# Mutating a helical minibinder against a virion structural protein

The binder covers a surface of its target, a virion structural protein, that is built mostly from beta strands and their neighboring loops. Hydrophobic side chains lie there among polar groups and exposed backbone. The 94-residue minibinder rests two helices across this surface.

Target sequence: MANTFKIKSNDAMPTSAGTFQTLYTVQASTTTVVLGLILCNVHSSAVTASVKMSSNTVDTETNVDTLVVKDVSIPAGSSLEVLSGSKLVLQTTDLLKIDCSVSAKIDATLSIMEIT

Starting binder sequence: HMLEMMLAQLMKELEKAQKEMKRLKAKLIKLGQRKRARMRAKQQRGPDSDSEKEKKEDKKLDRKIDKQLEKIMENNQQMEEIIAAIAQVMAAMS

Structure prediction before any mutation:
């Protein structure tokens, strides 16, 4: 039984508006607390982004996607802290996904605590 | 003789901490499910229906999650200390 802190970074996420790309998948027998998610717009103009949680695990809730933010605008050369100090709790096989309006123009930095 | 008594006591303490960790994790999961349910409900109503009452409820839930994580981290540190103590006693017994 272990708790680990991890930072995961993906540069130039290859996604477009309405096409969500998986940023993180929760491993078997794991509960993940998302501590932070920073989206950096590396484009020369504003980019919009969305973040959602997808669930495939049967629990006490229905398996439906839950949006964290939808079509938020990030100015050129700026970063967005999606969670603003709040936290998300993900369970085994849950997915954290993003989309953005311009392909390969968002760098994502995810801070997590994995609890096994 | 004395080392065996120390080991037995440490194993009992470890078992107690492991049971507490299970309780703490279960509560964290329930809090997370509540947060997801609230987020989904907001999406059904749309962003223009978000009230100050709803914002206060969300902040309260976030504080509960933060507190639960603190308890989990404290219990985890205690478990690590007990495990290290057990390893030292077992090494001394061999």
């Amino acid at each position: 039984m272990a708790n680990t802190f991890k930072i995961k970074s993906n540069d130039a996420m290859p996604t477009s508006a309405g096409t969500f790309q998986t940023l993180y998948t929760v491993q078997a027998s794991t509960t993940t607390v998302v501590l932070g998610l920073i989206l950096c717009n590396v484009h020369s103009s504003a980019v919009t982004a969305s973040v959602k949680m997808s669930s495939n695990t049967v629990d006490t809730e229905t398996n439906v996607d839950t949006l964290v933010v939808k079509d938020v605008s990030i100015p050129a050369g700026s970063s967005l802290e999606v969670l603003s100090g709040s936290k998300l709790v993900l369970q085994t096989t849950d997915l954290l996904k993003i989309d953005c309006s311009v392909s390969a123009k968002i760098d994502a930095t995810l801070s997590i605590m994995e609890i096994t | 003789h004395m080392l065996e008594m120390m080991l037995a006591q440490l194993m009992k303490e470890l078992e107690k901490a492991q049971k507490e960790m299970k309780r703490l994790k279960a509560k964290l999961i329930k809090l997370g499910q509540r947060k997801r349910a609230r987020m989904r409900a907001k999406q059904q109503r749309g962003p223009d229906s978000d009230s100050e009452k709803e914002k206060k409820e969300d902040k309260k839930l976030d504080r509960k999650i933060d507190k639960q994580l603190e308890k989990i981290m404290e219990n985890n540190q205690q478990m690590e200390e007990i495990i290290a103590a057990i390893a030292q006693v077992m090494a001394a017994m061999s």

All structures and binding effects here are computed, not measured. Mutations are always in the binder, and each variant is made from and compared with the working design, the best one so far.

## K25R and L28P

In helix 1, K25 touches the target's M1 and I115 and hydrogen-bonds to its T116 backbone, while L28 rests against target V89. What happens with arginine and proline here?

Result: The pair is predicted to be strongly deleterious, and no reliable binding arrangement emerges. Proline lacks the backbone NH that a helix needs, making it the likelier cause.

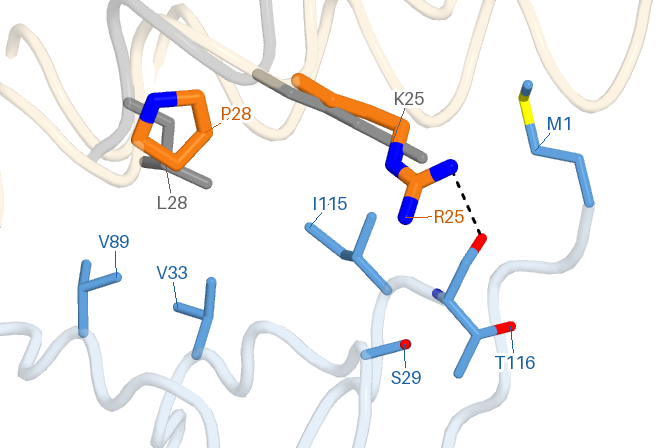
K25R and L28P near target V89, I115 and T116, with old side chains gray, new ones orange and target residues blue. Throughout, dashed lines are the polar contacts of just the one model drawn; some don't hold up in repeat predictions, and the text doesn't count them.

## R36W and N76L

R36 in helix 1 touches target M53, hydrogen-bonds to the V89 backbone and forms a salt bridge with D94. N76 in helix 2 hydrogen-bonds to target N3. How do hydrophobic replacements fare?

Result: The change is predicted to be about neutral and is not kept. W36 spreads over the target's M53, S54, S55, T66, L90 and D94 and hydrogen-bonds to T66, while L76 still touches N3. The broader contact may offset the lost polar interactions.

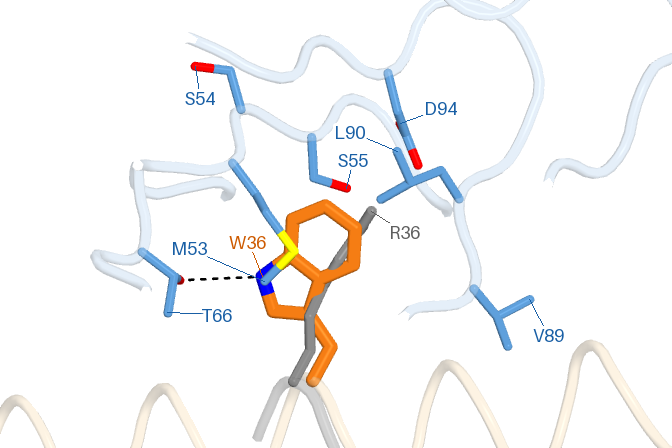
R36W beside target M53, T66, L90 and D94.

## G32S and D66W

G32 in helix 1 just grazes target V89, and D66 in helix 2 forms a salt bridge with target K87. What do larger side chains do?

Result: Predicted affinity is far lower, and the binder's placement becomes uncertain. Tryptophan cannot pair with lysine's charge as aspartate does, and serine may crowd the target; either could be responsible.

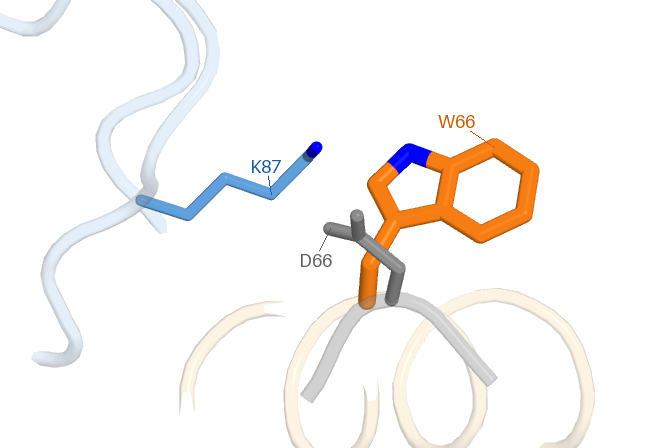
D66W near target K87, with the variant overlaid on the earlier design's pose.

## K25E, G32N, A37M and L69I

K25 reaches the target's M1, I115 and T116, and G32 skims its V89. A37 has no lasting contact, while L69 in helix 2 lies against target V33 and K87. How does this combination compare?

Result: It is computed to be very unfavorable. E25 trades the T116 hydrogen bond for one to target T31, N32 bonds to the V89 backbone, I69 keeps leucine's partners and M37 stays clear. However, binder K35 loses its bond to the target's K87 backbone, and M39 loses V68 and L88. Filling the space at position 32 may displace helix 1.

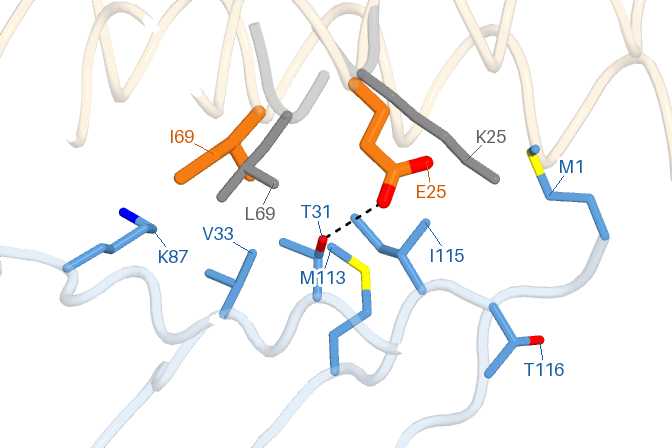
L69I and K25E among target T31, V33, K87 and I115.

## R36Y, Q43I, L69Y and M79F

R36 pairs with target D94, and Q43 in helix 1 touches T66 and L67 and hydrogen-bonds to the L67 backbone. In helix 2, L69 meets target V33 and K87, and M79 meets M1. What comes of a more aromatic, hydrophobic interface?

Result: Predicted affinity is lower. Y69 adds the target's L35 and M113, but Y36 loses the salt bridge and V89 bond, I43 loses the L67 bond, and F79 leaves M1. The added packing apparently cannot cover these losses.

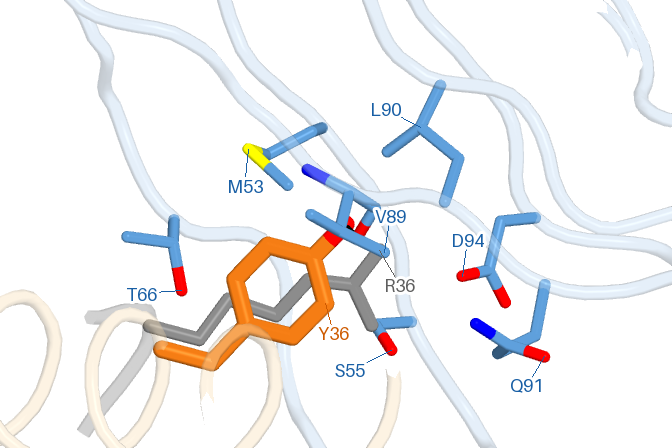
R36Y near target M53, S55 and D94.

## M39G and D62A

M39 in helix 1 nestles among the target's M53, T66, V68 and L88. D62 in helix 2 only brushes target S86. What follows from trimming both?

Result: The mutations are predicted to be highly deleterious, leaving no dependable model of the complex. Glycine removes a well-packed side chain and favors helix poorly, which is a plausible cause, though D62A may contribute.

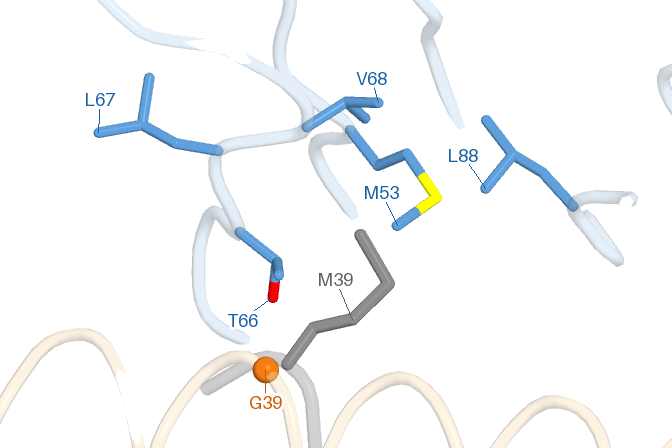
M39G facing target M53, T66, V68 and L88.

## Q43K, D62E, D66Y and I72V

Q43 bonds to the target's L67 backbone. Along helix 2, D62 grazes target S86, D66 pairs with K87 and I72 touches I115. What is the effect of changing all four?

Result: Predicted affinity falls steeply, and the binder finds no well-defined position. As with D66W, an aromatic ring replaces the partner of target K87, so the missing salt bridge is one suspect among several.

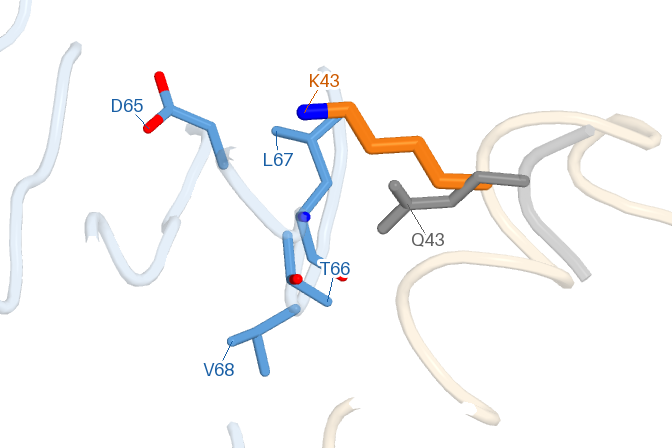
Q43K near target T66 and L67, with the variant overlaid on the earlier design's pose.

## K25R and I29V

K25 contacts the target's M1, I115 and T116, and I29, a turn along helix 1, lightly touches its T31 and Q91. How do two conservative mutations fare?

Result: They are predicted to be beneficial, and this variant becomes the working design. R25 hydrogen-bonds to target T31 and the backbones of I115 and T116, while V29 settles against Q91. Arginine's multiple donors probably suit this polar patch, though valine may share the credit. The outcome also points to proline as the problem in the first variant.

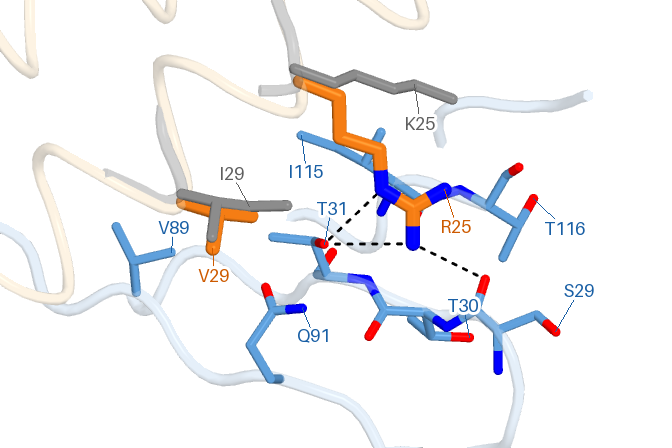
K25R and I29V near target T31, Q91, I115 and T116.

## Q18M and M21Y

In helix 1, Q18 has no steady partner and M21 touches target M1. What do methionine and tyrosine bring?

Result: The pair is computed to be unfavorable. Yet M18 gains target M1, and Y21 touches M1 and I115 and hydrogen-bonds to N3. These added contacts do not explain the outcome.

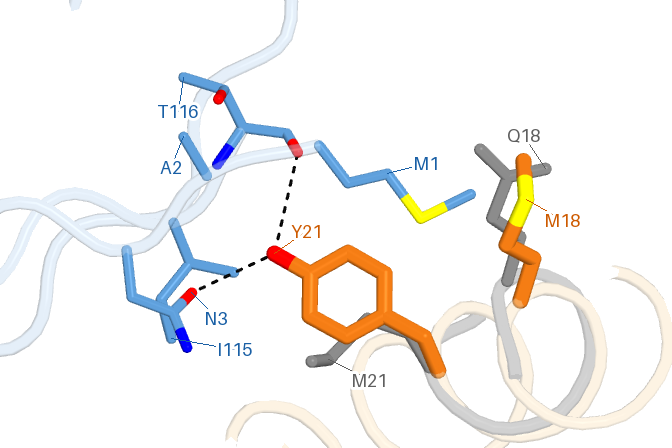
M21Y and Q18M near target M1, N3 and I115.

## Q18F, K35F, R36K and I72L

Q18 lacks a steady contact. K35 in helix 1 hydrogen-bonds to target S86 and the K87 backbone, R36 meets M53 and D94, and I72 touches I115. How does this set perform?

Result: It is predicted to be severely deleterious, with no trustworthy bound arrangement. Phenylalanine cannot make K35's hydrogen bonds, and lysine may not reproduce R36's geometry, but no single cause is isolated.

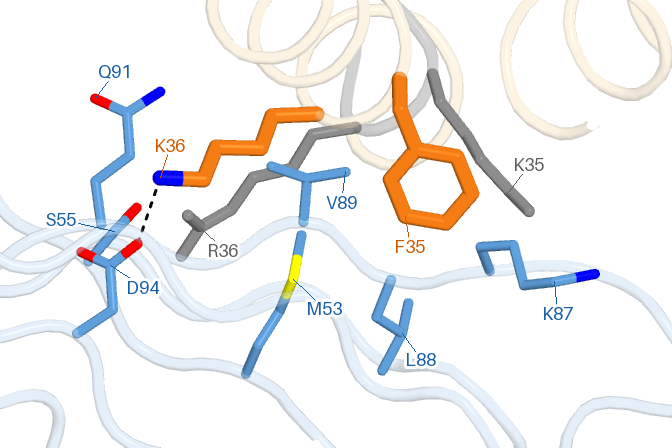
R36K and K35F near target M53, K87 and D94.

## A17G, M21Y, Q43N and I72V

A17 in helix 1 makes no steady contact, M21 touches target M1, Q43 bonds to the L67 backbone, and I72 meets I115. What happens when one side chain grows and three shrink?

Result: Predicted affinity is higher, and all four mutations enter the working design. Y21 again adds target I115 and a hydrogen bond to N3. N43 keeps the L67 bond, V72 keeps I115, and G17 has no partner. Tyrosine's ring and hydroxyl seem suited to this mixed patch, but M21Y and I72V have each appeared in an unfavorable variant, so the gain belongs to the combination.

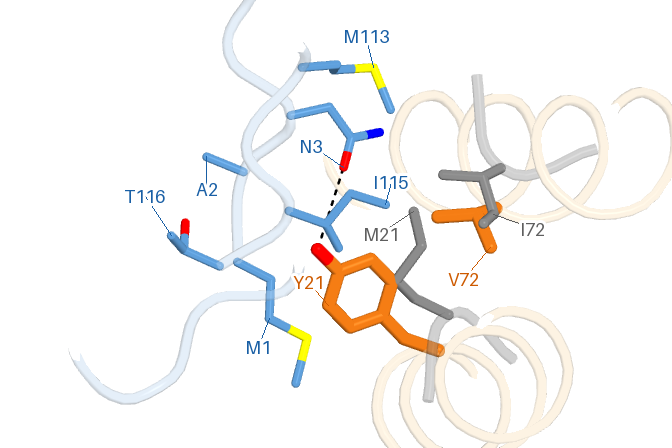
M21Y and I72V near target M1, N3 and I115.

## Q18M and D62Q

In the new working design, Q18 touches target M1, while D62 still grazes S86. What do these two mutations do?

Result: The variant is computed to be strongly unfavorable, and its binding position is unresolved. Such modest contacts do not account for so large an effect, although Q18M has now accompanied two predicted losses.

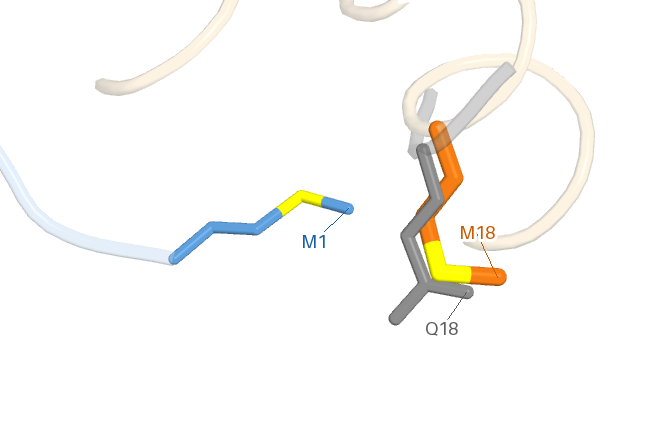
Q18M near target M1, with the variant overlaid on the earlier design's pose.

## K42A and I83A

Neither K42 in helix 1 nor I83 in helix 2 has a lasting target contact. What happens with alanine at both?

Result: The pair is predicted to be essentially neutral, and the working design stays. Neither alanine engages the target, so these side chains probably matter little to the interface.

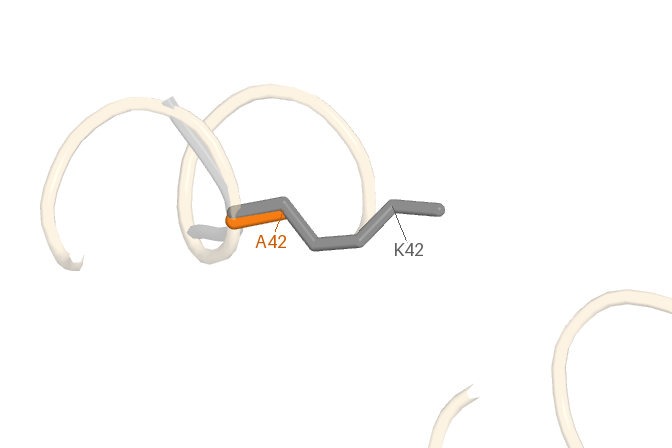
K42A, with no target residue close enough to be drawn.

## K55L and D62Q

K55 in helix 2 has no steady partner, and D62 lies at the fringe of target S86. How do uncharged replacements compare?

Result: Predicted affinity drops. L55 makes no steady contact, while Q62 touches target S86 and K87 and bonds to the K87 backbone. The contacts do not explain the drop; losing a negative charge near that lysine is one possibility.

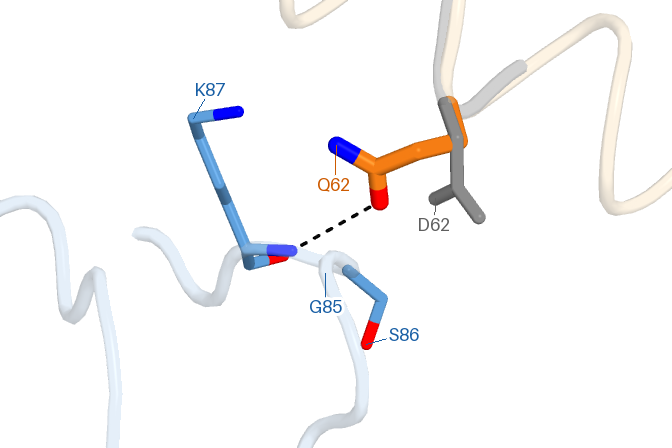
D62Q beside target G85, S86 and K87.

## K22S, R25Y, R40W and V72N

In helix 1, K22 has no steady contact, R25 now hydrogen-bonds to target T31 and the S29 and I115 backbones, and R40 touches V64 and bonds to T66. V72 rests against target I115. What is their joint effect?

Result: The set is predicted to be very deleterious, and no convincing complex forms. Tyrosine probably cannot replace R25's network, and asparagine puts a polar group against hydrophobic I115. R40W may add to the cost.

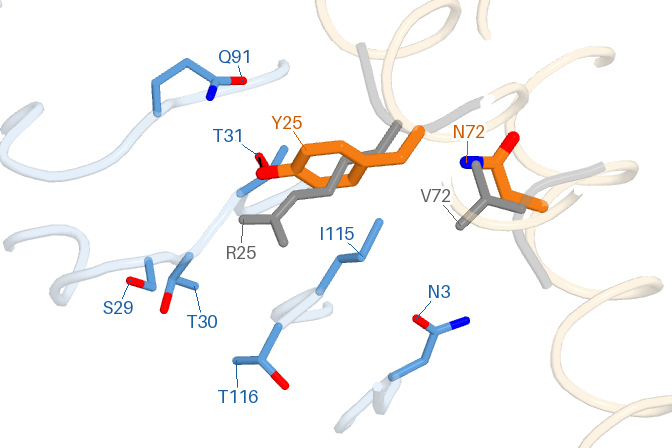
R25Y and V72N near target S29, T31 and I115.

## Y21Q and D62P

Y21 touches the target's M1 and I115 and bonds to its N3, while D62 brushes S86. How do glutamine and proline fare?

Result: This variant is computed to be unfavorable. Q21 retains only target M1, and P62 has no steady contact. The lost tyrosine interactions, proline's strain on helix 2, or both may be responsible.

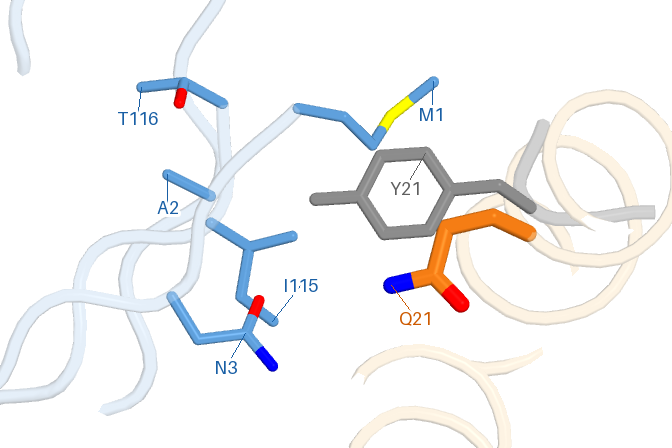
Y21Q near target M1, N3 and I115.

## R25I and D62W

R25 bonds to the target's S29, T31 and I115, and D62 sits at the edge of S86. What if both become hydrophobic?

Result: Predicted affinity is lower. I25 still touches target I115 but makes no hydrogen bonds, and W62 leans on G85 and S86. Packing alone seems a poor substitute for arginine's network, though the lost aspartate could also matter.

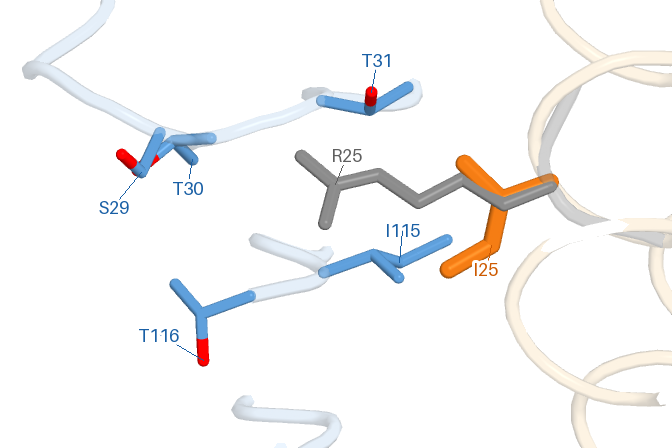
R25I near target S29, T31 and I115.

## Q18Y, Y21F, R34Y and R36L

Along helix 1, Q18 touches target M1, Y21 bonds to N3, and R34 has no steady partner. R36 engages the target's M53, T66, V89 and D94. How does this group compare?

Result: It is predicted to be strongly deleterious. Y18 keeps target M1 and Y34 stays clear, but F21 loses the N3 bond and L36 retains only M53. Binder N76 gains a bond to N3, while R25 loses its hydrogen bonds. The loss of polar anchors along helix 1 is a likely explanation.

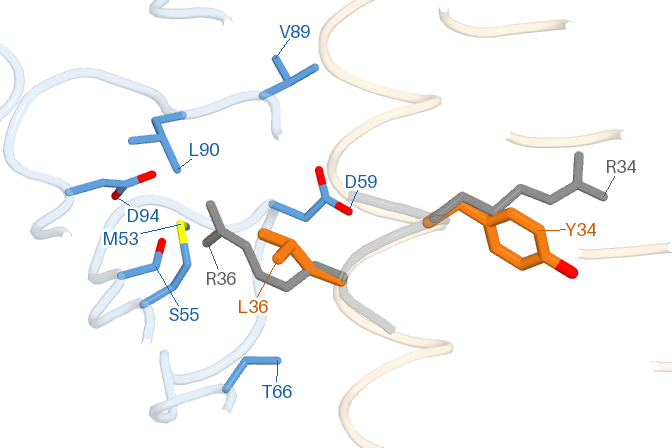
R36L and R34Y, with target M53, V89 and D94 among the residues drawn.

## The final design

The best design carries A17G, M21Y, K25R, I29V, Q43N and I72V. Its predicted affinity is far higher than that of the starting binder, and its interface is modelled with confidence.

Final binder sequence: HMLEMMLAQLMKELEKGQKEYKRLRAKLVKLGQRKRARMRAKNQRGPDSDSEKEKKEDKKLDRKIDKQLEKVMENNQQMEEIIAAIAQVMAAMS

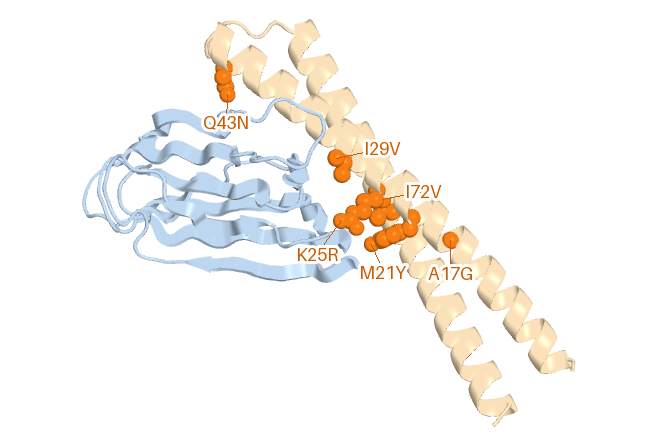
The final complex, with the target pale blue, the binder pale orange and side chains that differ from the start as orange spheres.

## What this target wants from a binder

Because mutations came in groups, each preference is an inference. On helix 1, the predictions favor side chains that both pack and hydrogen-bond: tyrosine at 21 for the target's M1, N3 and I115, and arginine at 25 for its S29, T31 and I115. Farther along, they favor K35 for target S86 and K87, R40 for T66, and a short amide at 43 for the L67 backbone. Arginine at 36 pairs with target D94; only tryptophan, alongside N76L, roughly matches it.

Hydrophobic contact comes from binder L28 against target V89, and M39 among M53, V68 and L88. On helix 2, binder L69, V72, M73 and M79 cover the target's V33, I115, M113, F5 and M1, while D66 supplies a negative charge for K87.

The predictions argue against proline in the helices, stripping M39, aromatic residues at 66 and replacing R25 with a residue that cannot sustain its hydrogen bonds. Every variant changing Q18, G32 or D62 also fares worse, despite their light contacts, whereas positions 42 and 83 tolerate alanine. Overall, the predictions favor adding contacts while preserving the existing polar anchors.